Student: What does the starting design look like, and how does it sit on its target?

The target is a SLAP domain-containing protein from Lactobacillus crispatus: MINGSEETTTVSTQDNTTTEILLTHNAYVYDSEANPIYQNDNKLVLKAGDTIKPLDNGKKYSIKGKLFYKVAKNQFVKVANTVSYYKLAHNSFVYNKHGKAVKKNGKRILLKKNKHISLHSDKVVKIKGKKFYQLKDGSFIKARNVKRIG

The starting design is an 85-residue minibinder: DLELIKKYIKDQLEEFRHAMRQLDEDFEEEAKEAGMSAGEIESKRITKKEMAESESEISEAVLKGEDPEVVQMELINKFLERRAQ

Structure prediction before any mutation:
């Protein structure tokens, strides 16, 4: 007898460029007309702290003047619920894209612990084997010094 | 309040130690890329005595009402300059 060694075909739409995005707030799920989706008479809600994998390479859909990520067929989550806040868990040096310390007036720049920061992306960037996050200004900080808040 | 000052000093010292560890890691990697021996790399790390003296300077700054972060940056830059020699 042939046991079912047939693979389950992964012909689902390819999400080869899947980007996980953290929900920073509880997020209602909406249909393509921005109507809340209900489950058991309650609005379907995704919890803060969970991640989503937006479809269509993270395309932001404009529906009734608000921006959404598509998370499944006919299911959308507001982009506003993925806005992330970050702070420094430690005093942190600043690096350039080559992994070298950035200096101002010949001195290293040290950002203070607990400073709120804005990341260019929440993807880790490796430079010479070390893990960094890129800041919105194009500089880099060691990833171990970044704490997601909120 | 004395307990708040002690906690503040403790936090400042922990951040200085963290910064110095990062500097040592950066130095070690740069030195290895430049072909420096492990013995020479170790000889250029901050010593226990130097760390204790630096921590005392930071603590004294807090107690005098001076900005301990300014003292920390001065110490960091002093060690960096010595390593560049």
């Amino acid at each position: 007898m042939i046991n079912g060694s047939e693979e389950t075909t992964t012909v689902s739409t390819q999400d080869n460029t899947t980007t996980e995005i953290l929900l920073t707030h509880n997020a209602y799920v909406y249909d393509s007309e921005a109507n809340p989706i209900y489950q058991n008479d309650n609005k379907l809600v995704l919890k803060a702290g969970d991640t989503i994998k937006p479809l269509d390479n993270g395309k932001k859909y404009s529906i009734k003047g608000k921006l959404f990520y598509k998370v499944a067929k006919n299911q959308f989550v507001k982009v506003a619920n993925t806005v992330s806040y970050y702070k420094l868990a430690h005093n942190s040096f600043v690096y350039n894209k080559h992994g070298k310390a950035v200096k101002k007036n010949g001195k290293r720049i040290l950002l203070k612990k607990n400073k709120h920061i804005s990341l260019h992306s929440d993807k880790v960037v490796k430079i010479k084997g070390k893990k960094f996050y890129q800041l919105k200004d194009g500089s880099f900080i060691k990833a171990r010094n970044v704490k997601r808040i909120g | 309040d004395l307990e708040l000052i002690k906690k503040y000093i403790k936090d400042q010292l922990e951040e200085f130690r963290h910064a110095m560890r990062q500097l040592d890691e950066d130095f070690e990697e740069e030195a290895k890329e430049a072909g420096m021996s492990a013995g020479e790399i170790e000889s250029k790390r901050i010593t226990k005595k130097e760390m204790a003296e630096s921590e005392s300077e930071i603590s004294e700054a807090v107690l005098k009402g001076e900005d301990p972060e300014v003292v920390q940056m001065e110490l960091i830059n002093k060690f960096l300059e010595r390593r560049a020699q």

Tutor: Every structure and outcome here is computed from structure predictions, not measured. The binder lays helices 1 and 4 against a lysine- and arginine-rich patch of loops, strands and a little helix.

Along helix 1, E15 meets the target's H90, N91 and K113, while H18 and Q22 hydrogen-bond to its N145. Binder D26 hydrogen-bonds to target Y95 and forms salt bridges with R108, K130 and K142. The binder's A19, Q22 and L23 gather around target F93, as does I76 from helix 4. Each new design is compared with the working design, meaning the best so far.

Student: Would you keep A19R+D26Y+E33K or drop it?

Tutor: Drop it; predicted binding suffers. No reliable pose emerges, so only the old contacts can guide us. D26Y removes an acid from among the target's R108, K130 and K142, A19R crowds a long cation into the spot beside its F93, and E33K reverses a charge near its K128. Repulsion is plausible, but no single swap can be blamed.

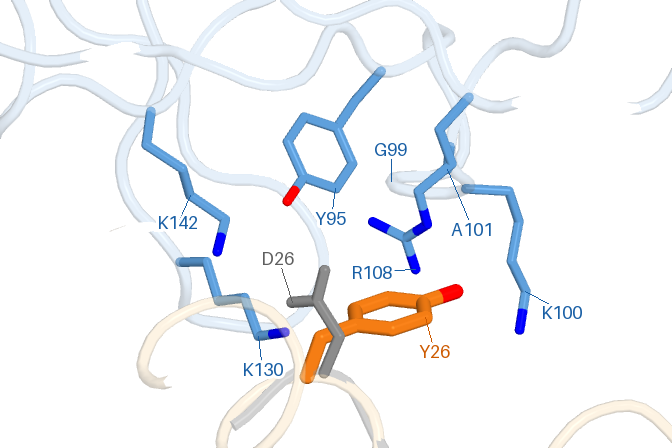
D26Y laid onto the earlier pose near target Y95, R108, K130 and K142, with the old side chain gray, the new one orange and target residues blue. Only one of the repeated predictions is pictured each time, with dashes for its possible hydrogen bonds; the text counts only contacts that most of the models share.

Student: E15D+L23E: good idea or bad idea for binding?

Tutor: Bad idea; predicted binding drops, and the binder cannot be placed with confidence. Aspartate keeps the charge of E15 but is a carbon shorter, so it may not reach target H90 and N91. L23E puts a charge where leucine rested against target F93 and R108. Either could be responsible.

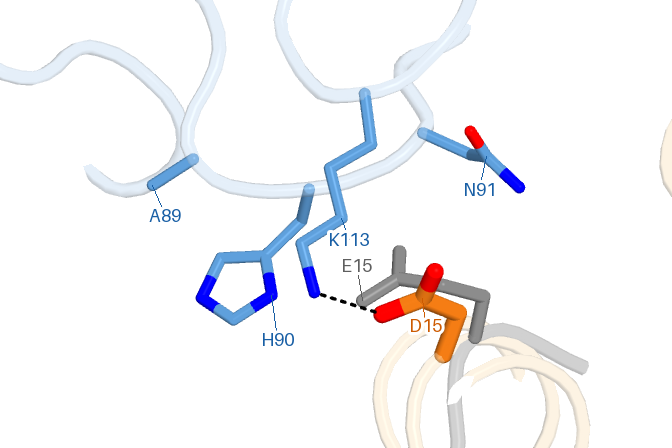
E15D with target H90, N91 and K113.

Student: Tighter or looser binding after E15N+E33W+L80V?

Tutor: Looser, by prediction, again without a trustworthy pose. Asparagine lacks both the reach of E15 and its charge for pairing with target K113. E33W adds a bulky ring near target K128, and L80V shortens the side chain lying against target R108. Their effects can't be separated.

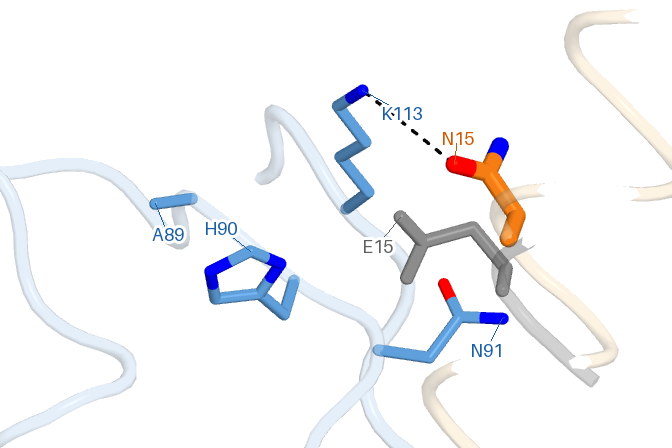
E15N with target H90, N91 and K113.

Student: Suppose someone swapped in Q22E. Would that be an upgrade?

Tutor: Yes, a predicted upgrade, and it becomes the working design. Q22 touched target F93 and hydrogen-bonded to N145. Glutamate, nearly the same shape, keeps the hydrogen bond and adds a salt bridge to target R144. That charge pairing probably explains the gain, even though the F93 contact slips in this model.

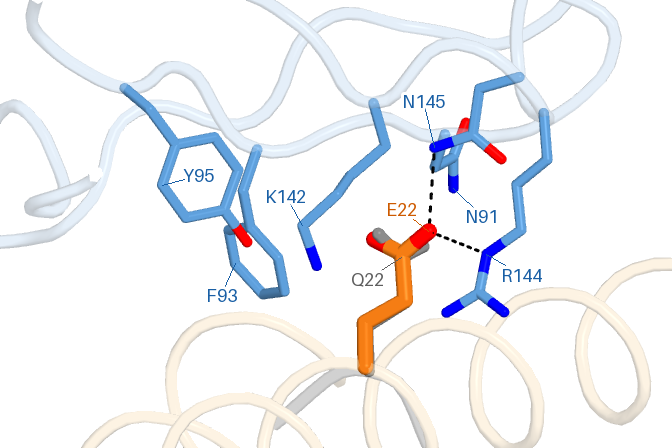
Q22E with target F93, R144 and N145.

Student: What does A19N+L80E do to the strength of the complex?

Tutor: It strengthens it greatly in the prediction, so both swaps carry forward. N19 still touches target F93, as alanine did, and adds a hydrogen bond to the backbone of N91. On helix 4, L80 merely leaned on target R108, whereas E80 keeps that contact and forms salt bridges with both R108 and K103. Binder E25 also picks up target K142. This design alone can't tell us which swap matters more.

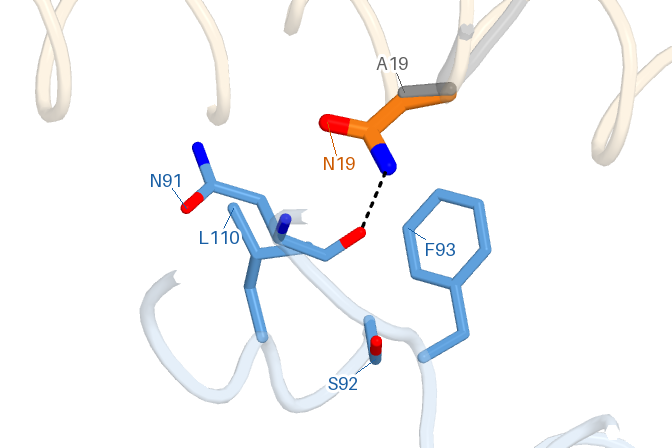
A19N with target N91, S92 and F93.

Student: Is H18N harmful or helpful?

Tutor: Harmful, going by the prediction, so H18 stays. The histidine lay against target H90 and hydrogen-bonded to N145. Asparagine keeps only the H90 contact, perhaps because it is too short to span both. Elsewhere, binder E22 settles against target R144, but E25 loses its bridge to K142.

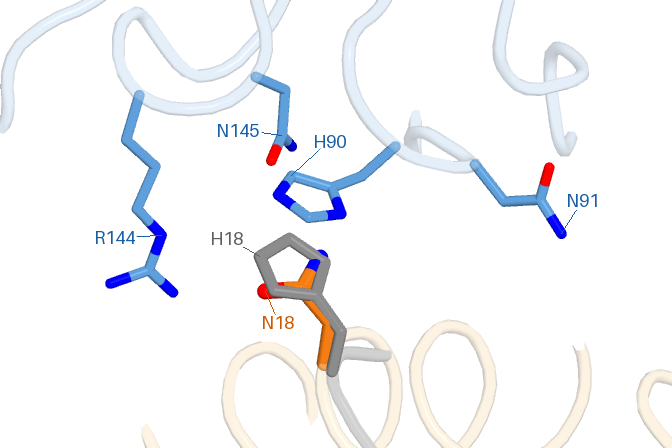
H18N with target H90, R144 and N145.

Student: Would you keep E22M+E29M?

Tutor: Drop it; modelled binding suffers. In the working design, E22 touches target F93 and bonds to R144 and N145. Methionine lies against F93 and R144 but makes neither bond, and binder N19 loses its hydrogen bond to target N91. M29 touches target K128 just as E29 now does. The contacts point to position 22, though both swaps remove an acid.

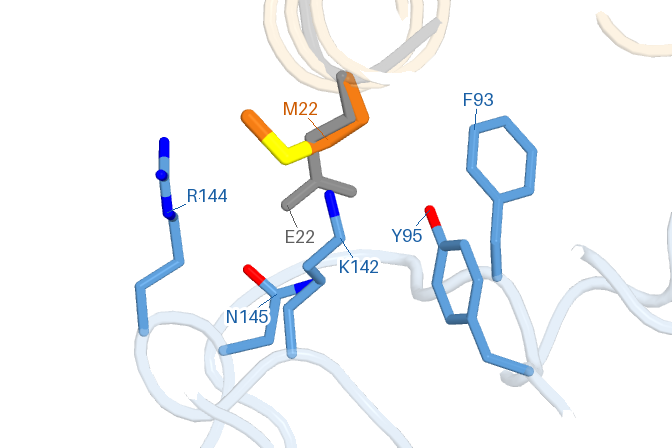
E22M with target F93, R144 and N145.

Student: And L4A+F27Y, good idea or bad?

Tutor: Neither, really. Predicted binding holds steady, and the working design stays as it is. Both positions are on helix 1, but neither has lasting contact with the target before or after, which probably explains the indifference.

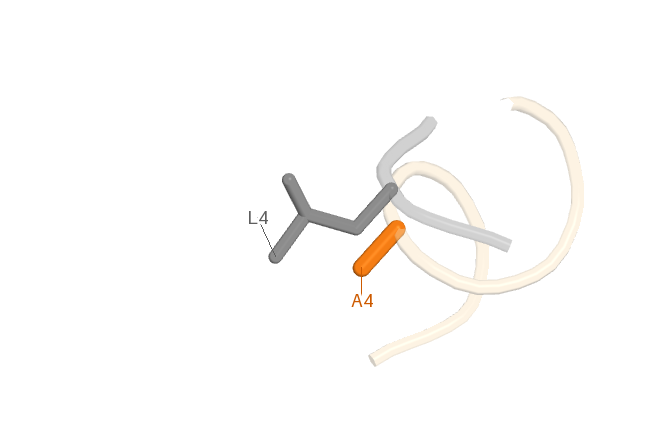
L4A, with no target residue close enough to be drawn.

Student: Tighter or looser after E69D?

Tutor: Neither, as computed, so it isn't adopted here. On helix 4, aspartate rests against target K112 and forms a salt bridge with it, just as glutamate did. A flexible lysine can presumably accommodate the shorter acid.

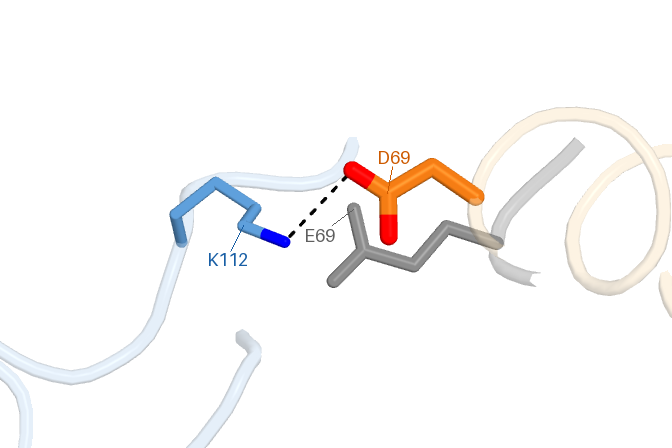
E69D with target K112.

Student: Would E29T+R45L+E69D be an upgrade?

Tutor: Yes, the prediction improves, and all three swaps enter the working design. Position 29 trades its contact with target K128 for a threonine hydrogen bond to K130, and binder E25 gains a backbone hydrogen bond with that same lysine. D69 keeps its bridge to target K112 and made no difference alone. E29T is the visible candidate, but R45L, in a loop without steady target contact, removes a positive charge and could contribute indirectly.

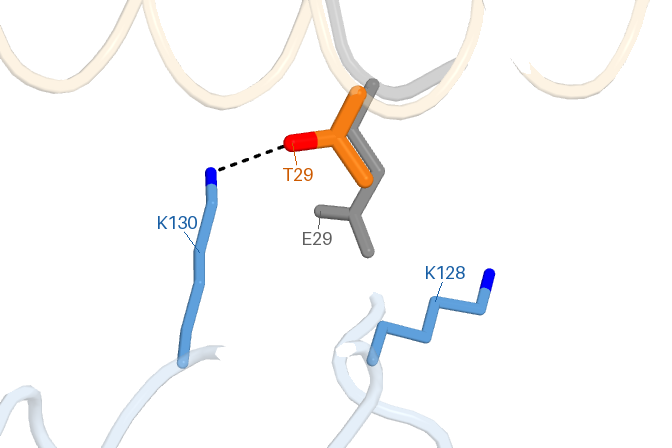
E29T with target K128 and K130.

Student: What does E22Y+D69N+E74P do to the complex?

Tutor: It weakens it severely in the prediction, leaving no dependable pose. E22Y and D69N remove the acids paired with target R144 and K112. E74 has no steady target contact, but proline there could distort helix 4. Any of these might contribute.

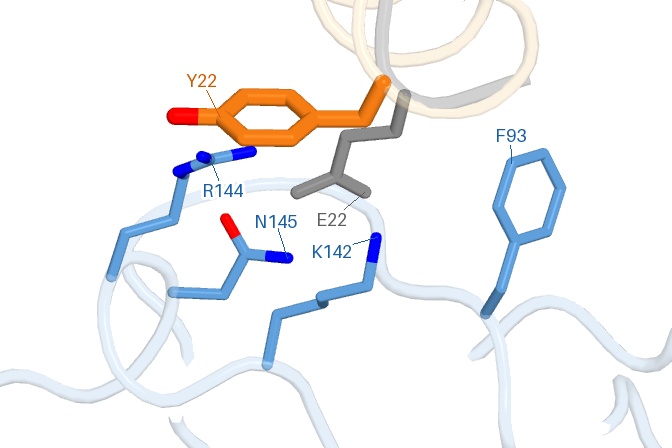
E22Y laid onto the earlier pose near target F93, R144 and N145.

Student: Is L23S+D26E+D69M harmful or helpful?

Tutor: Very harmful, the prediction says. L23 lay against target R108, whereas little serine only grazes R108 and F93. E26 keeps the links to target Y95, R108 and K142 but loses K130. M69 spreads over target N91, L110 and K112, giving up the salt bridge.

Binder E22 also loses target F93 and R144, and E25 its backbone bond with K130. That suggests helix 1 sits less snugly, though we can't say which swap unsettles it.

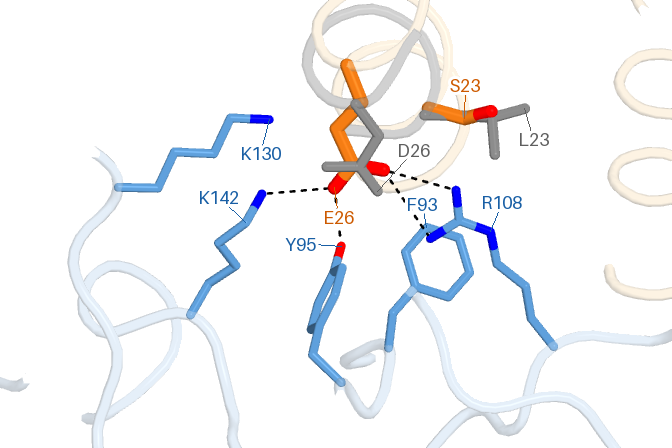
D26E and L23S with target F93, Y95, R108, K130 and K142.

Student: Keep or drop E15D+E25M?

Tutor: Drop it; predicted binding suffers badly. D15 retains the salt bridge to target K113 but loses the hydrogen bonds and packing that E15 made with H90 and N91, so charge alone seems insufficient there. M25 barely reaches target K130, where E25 had a backbone bond, and cannot form its salt bridge with R144. Binder E22 loses its R144 bridge too, and D69 no longer packs against target K112. The swaps may share the blame.

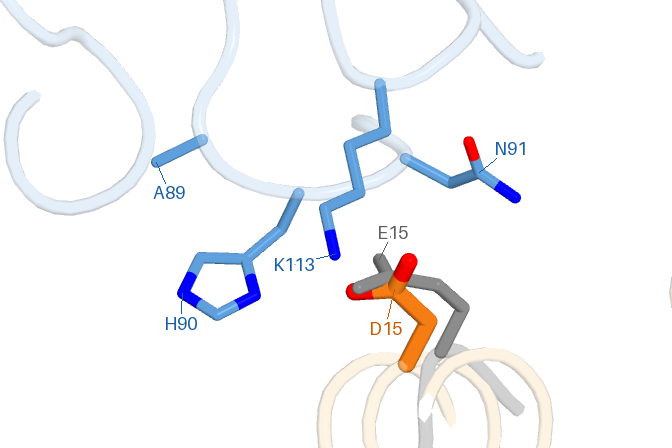
E15D with target H90, N91 and K113.

Student: E15L by itself: good idea or bad?

Tutor: Bad idea; computed binding drops. Leucine still touches target N91 and K113, but it loses H90 and can make none of glutamate's side-chain hydrogen bonds or its salt bridge. Alongside the aspartate and asparagine designs, this suggests position 15 needs both length and an acidic tip.

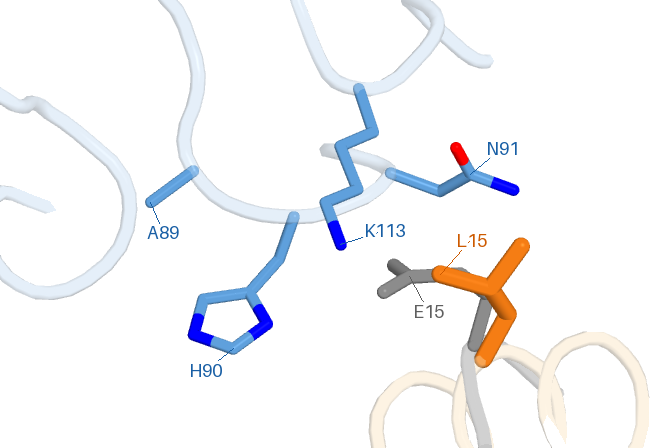
E15L with target H90, N91 and K113.

Student: Tighter or looser after E33R+I76K+E80Q?

Tutor: Much looser, as predicted, with no credible pose. In the working design, E33 forms a salt bridge with target K128, so arginine would set like charges together. I76K puts a cation where isoleucine rested on target F93, and E80Q removes the charge paired with K103 and R108. All three make the binder more positive against a positive surface, a likely shared cause.

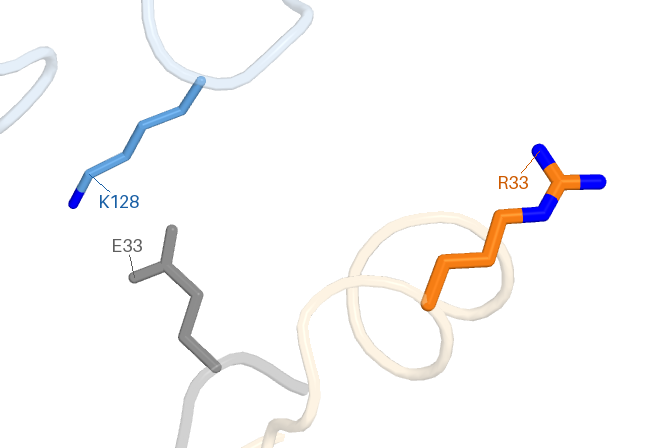
E33R laid onto the earlier pose near target K128.

Student: Suppose someone went back with N19A. An upgrade?

Tutor: No, more of a wash in the prediction, and N19 stays. Alanine gives up the contact and backbone hydrogen bond with target N91 but still touches F93. That bond therefore seems dispensable, which suggests L80E supplied most of the large gain from A19N+L80E.

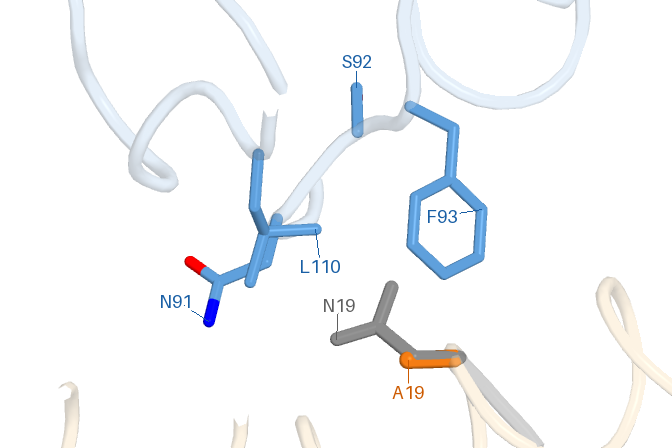
N19A with target N91, S92 and F93.

Student: What does E22L+I76F do to the strength of the complex?

Tutor: It weakens it sharply, as modelled. L22 lies against target F93 and R144 but forfeits the salt bridge to R144 and the hydrogen bond to N145. F76 touches target F93 as isoleucine did, and binder L23 regains that ring, yet E25 and T29 lose their hydrogen bonds with target K130. As with methionine at 22, packing appears not to replace polar bonds, though the bulkier F76 may also shift the fit.

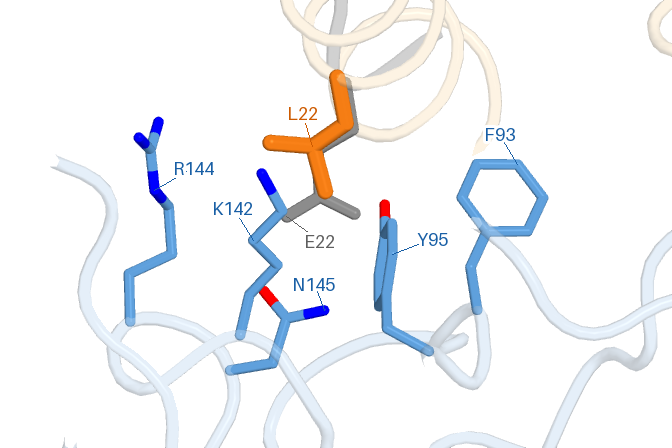
E22L with target F93, R144 and N145.

Student: Which design comes out best overall?

Tutor: The one carrying A19N+Q22E+E29T+R45L+E69D+L80E. It is predicted to bind far better than the start, with a confidently modelled interface.

Its sequence is: DLELIKKYIKDQLEEFRHNMRELDEDFETEAKEAGMSAGEIESKLITKKEMAESESEISEAVLKGEDPDVVQMELINKFEERRAQ

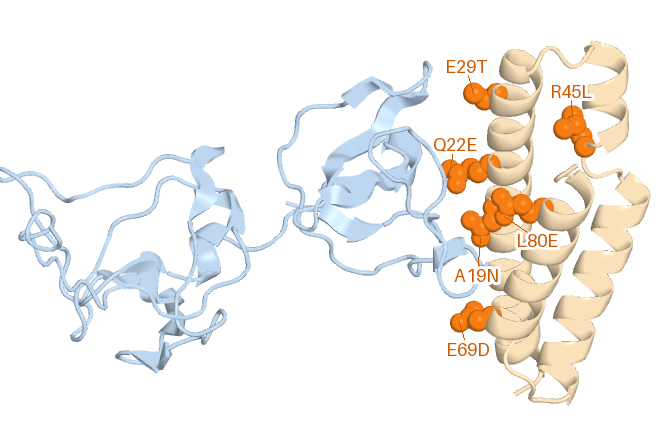
The whole final complex, with the target pale blue, the binder pale orange and side chains that differ from the start as orange spheres.

Student: So what does this target want from a binder?

Tutor: The predictions favor well-placed acids facing its lysines and arginines. On binder helix 1, that means glutamate at 15 for target H90, N91 and K113, and glutamate at 22 for R144 and N145. Histidine at 18 does better than asparagine at linking target H90 and N145. On helix 4, glutamate at 80 pairs with target K103 and R108.

Binder D26 amid the target's basic cluster, E25 by R144, T29 by K130 and E33 by K128 also look worth keeping, as do hydrophobic L23 against R108 and I76 against F93, though none was changed alone. Binder position 19 accepts alanine or asparagine, and 69 takes either acid.

The predictions argue against adding positive charge to the binding face, shortening E15, or trading the acids at 15 and 22 for hydrophobic side chains. Proline within helix 4 is also best avoided, mainly on general chemical grounds.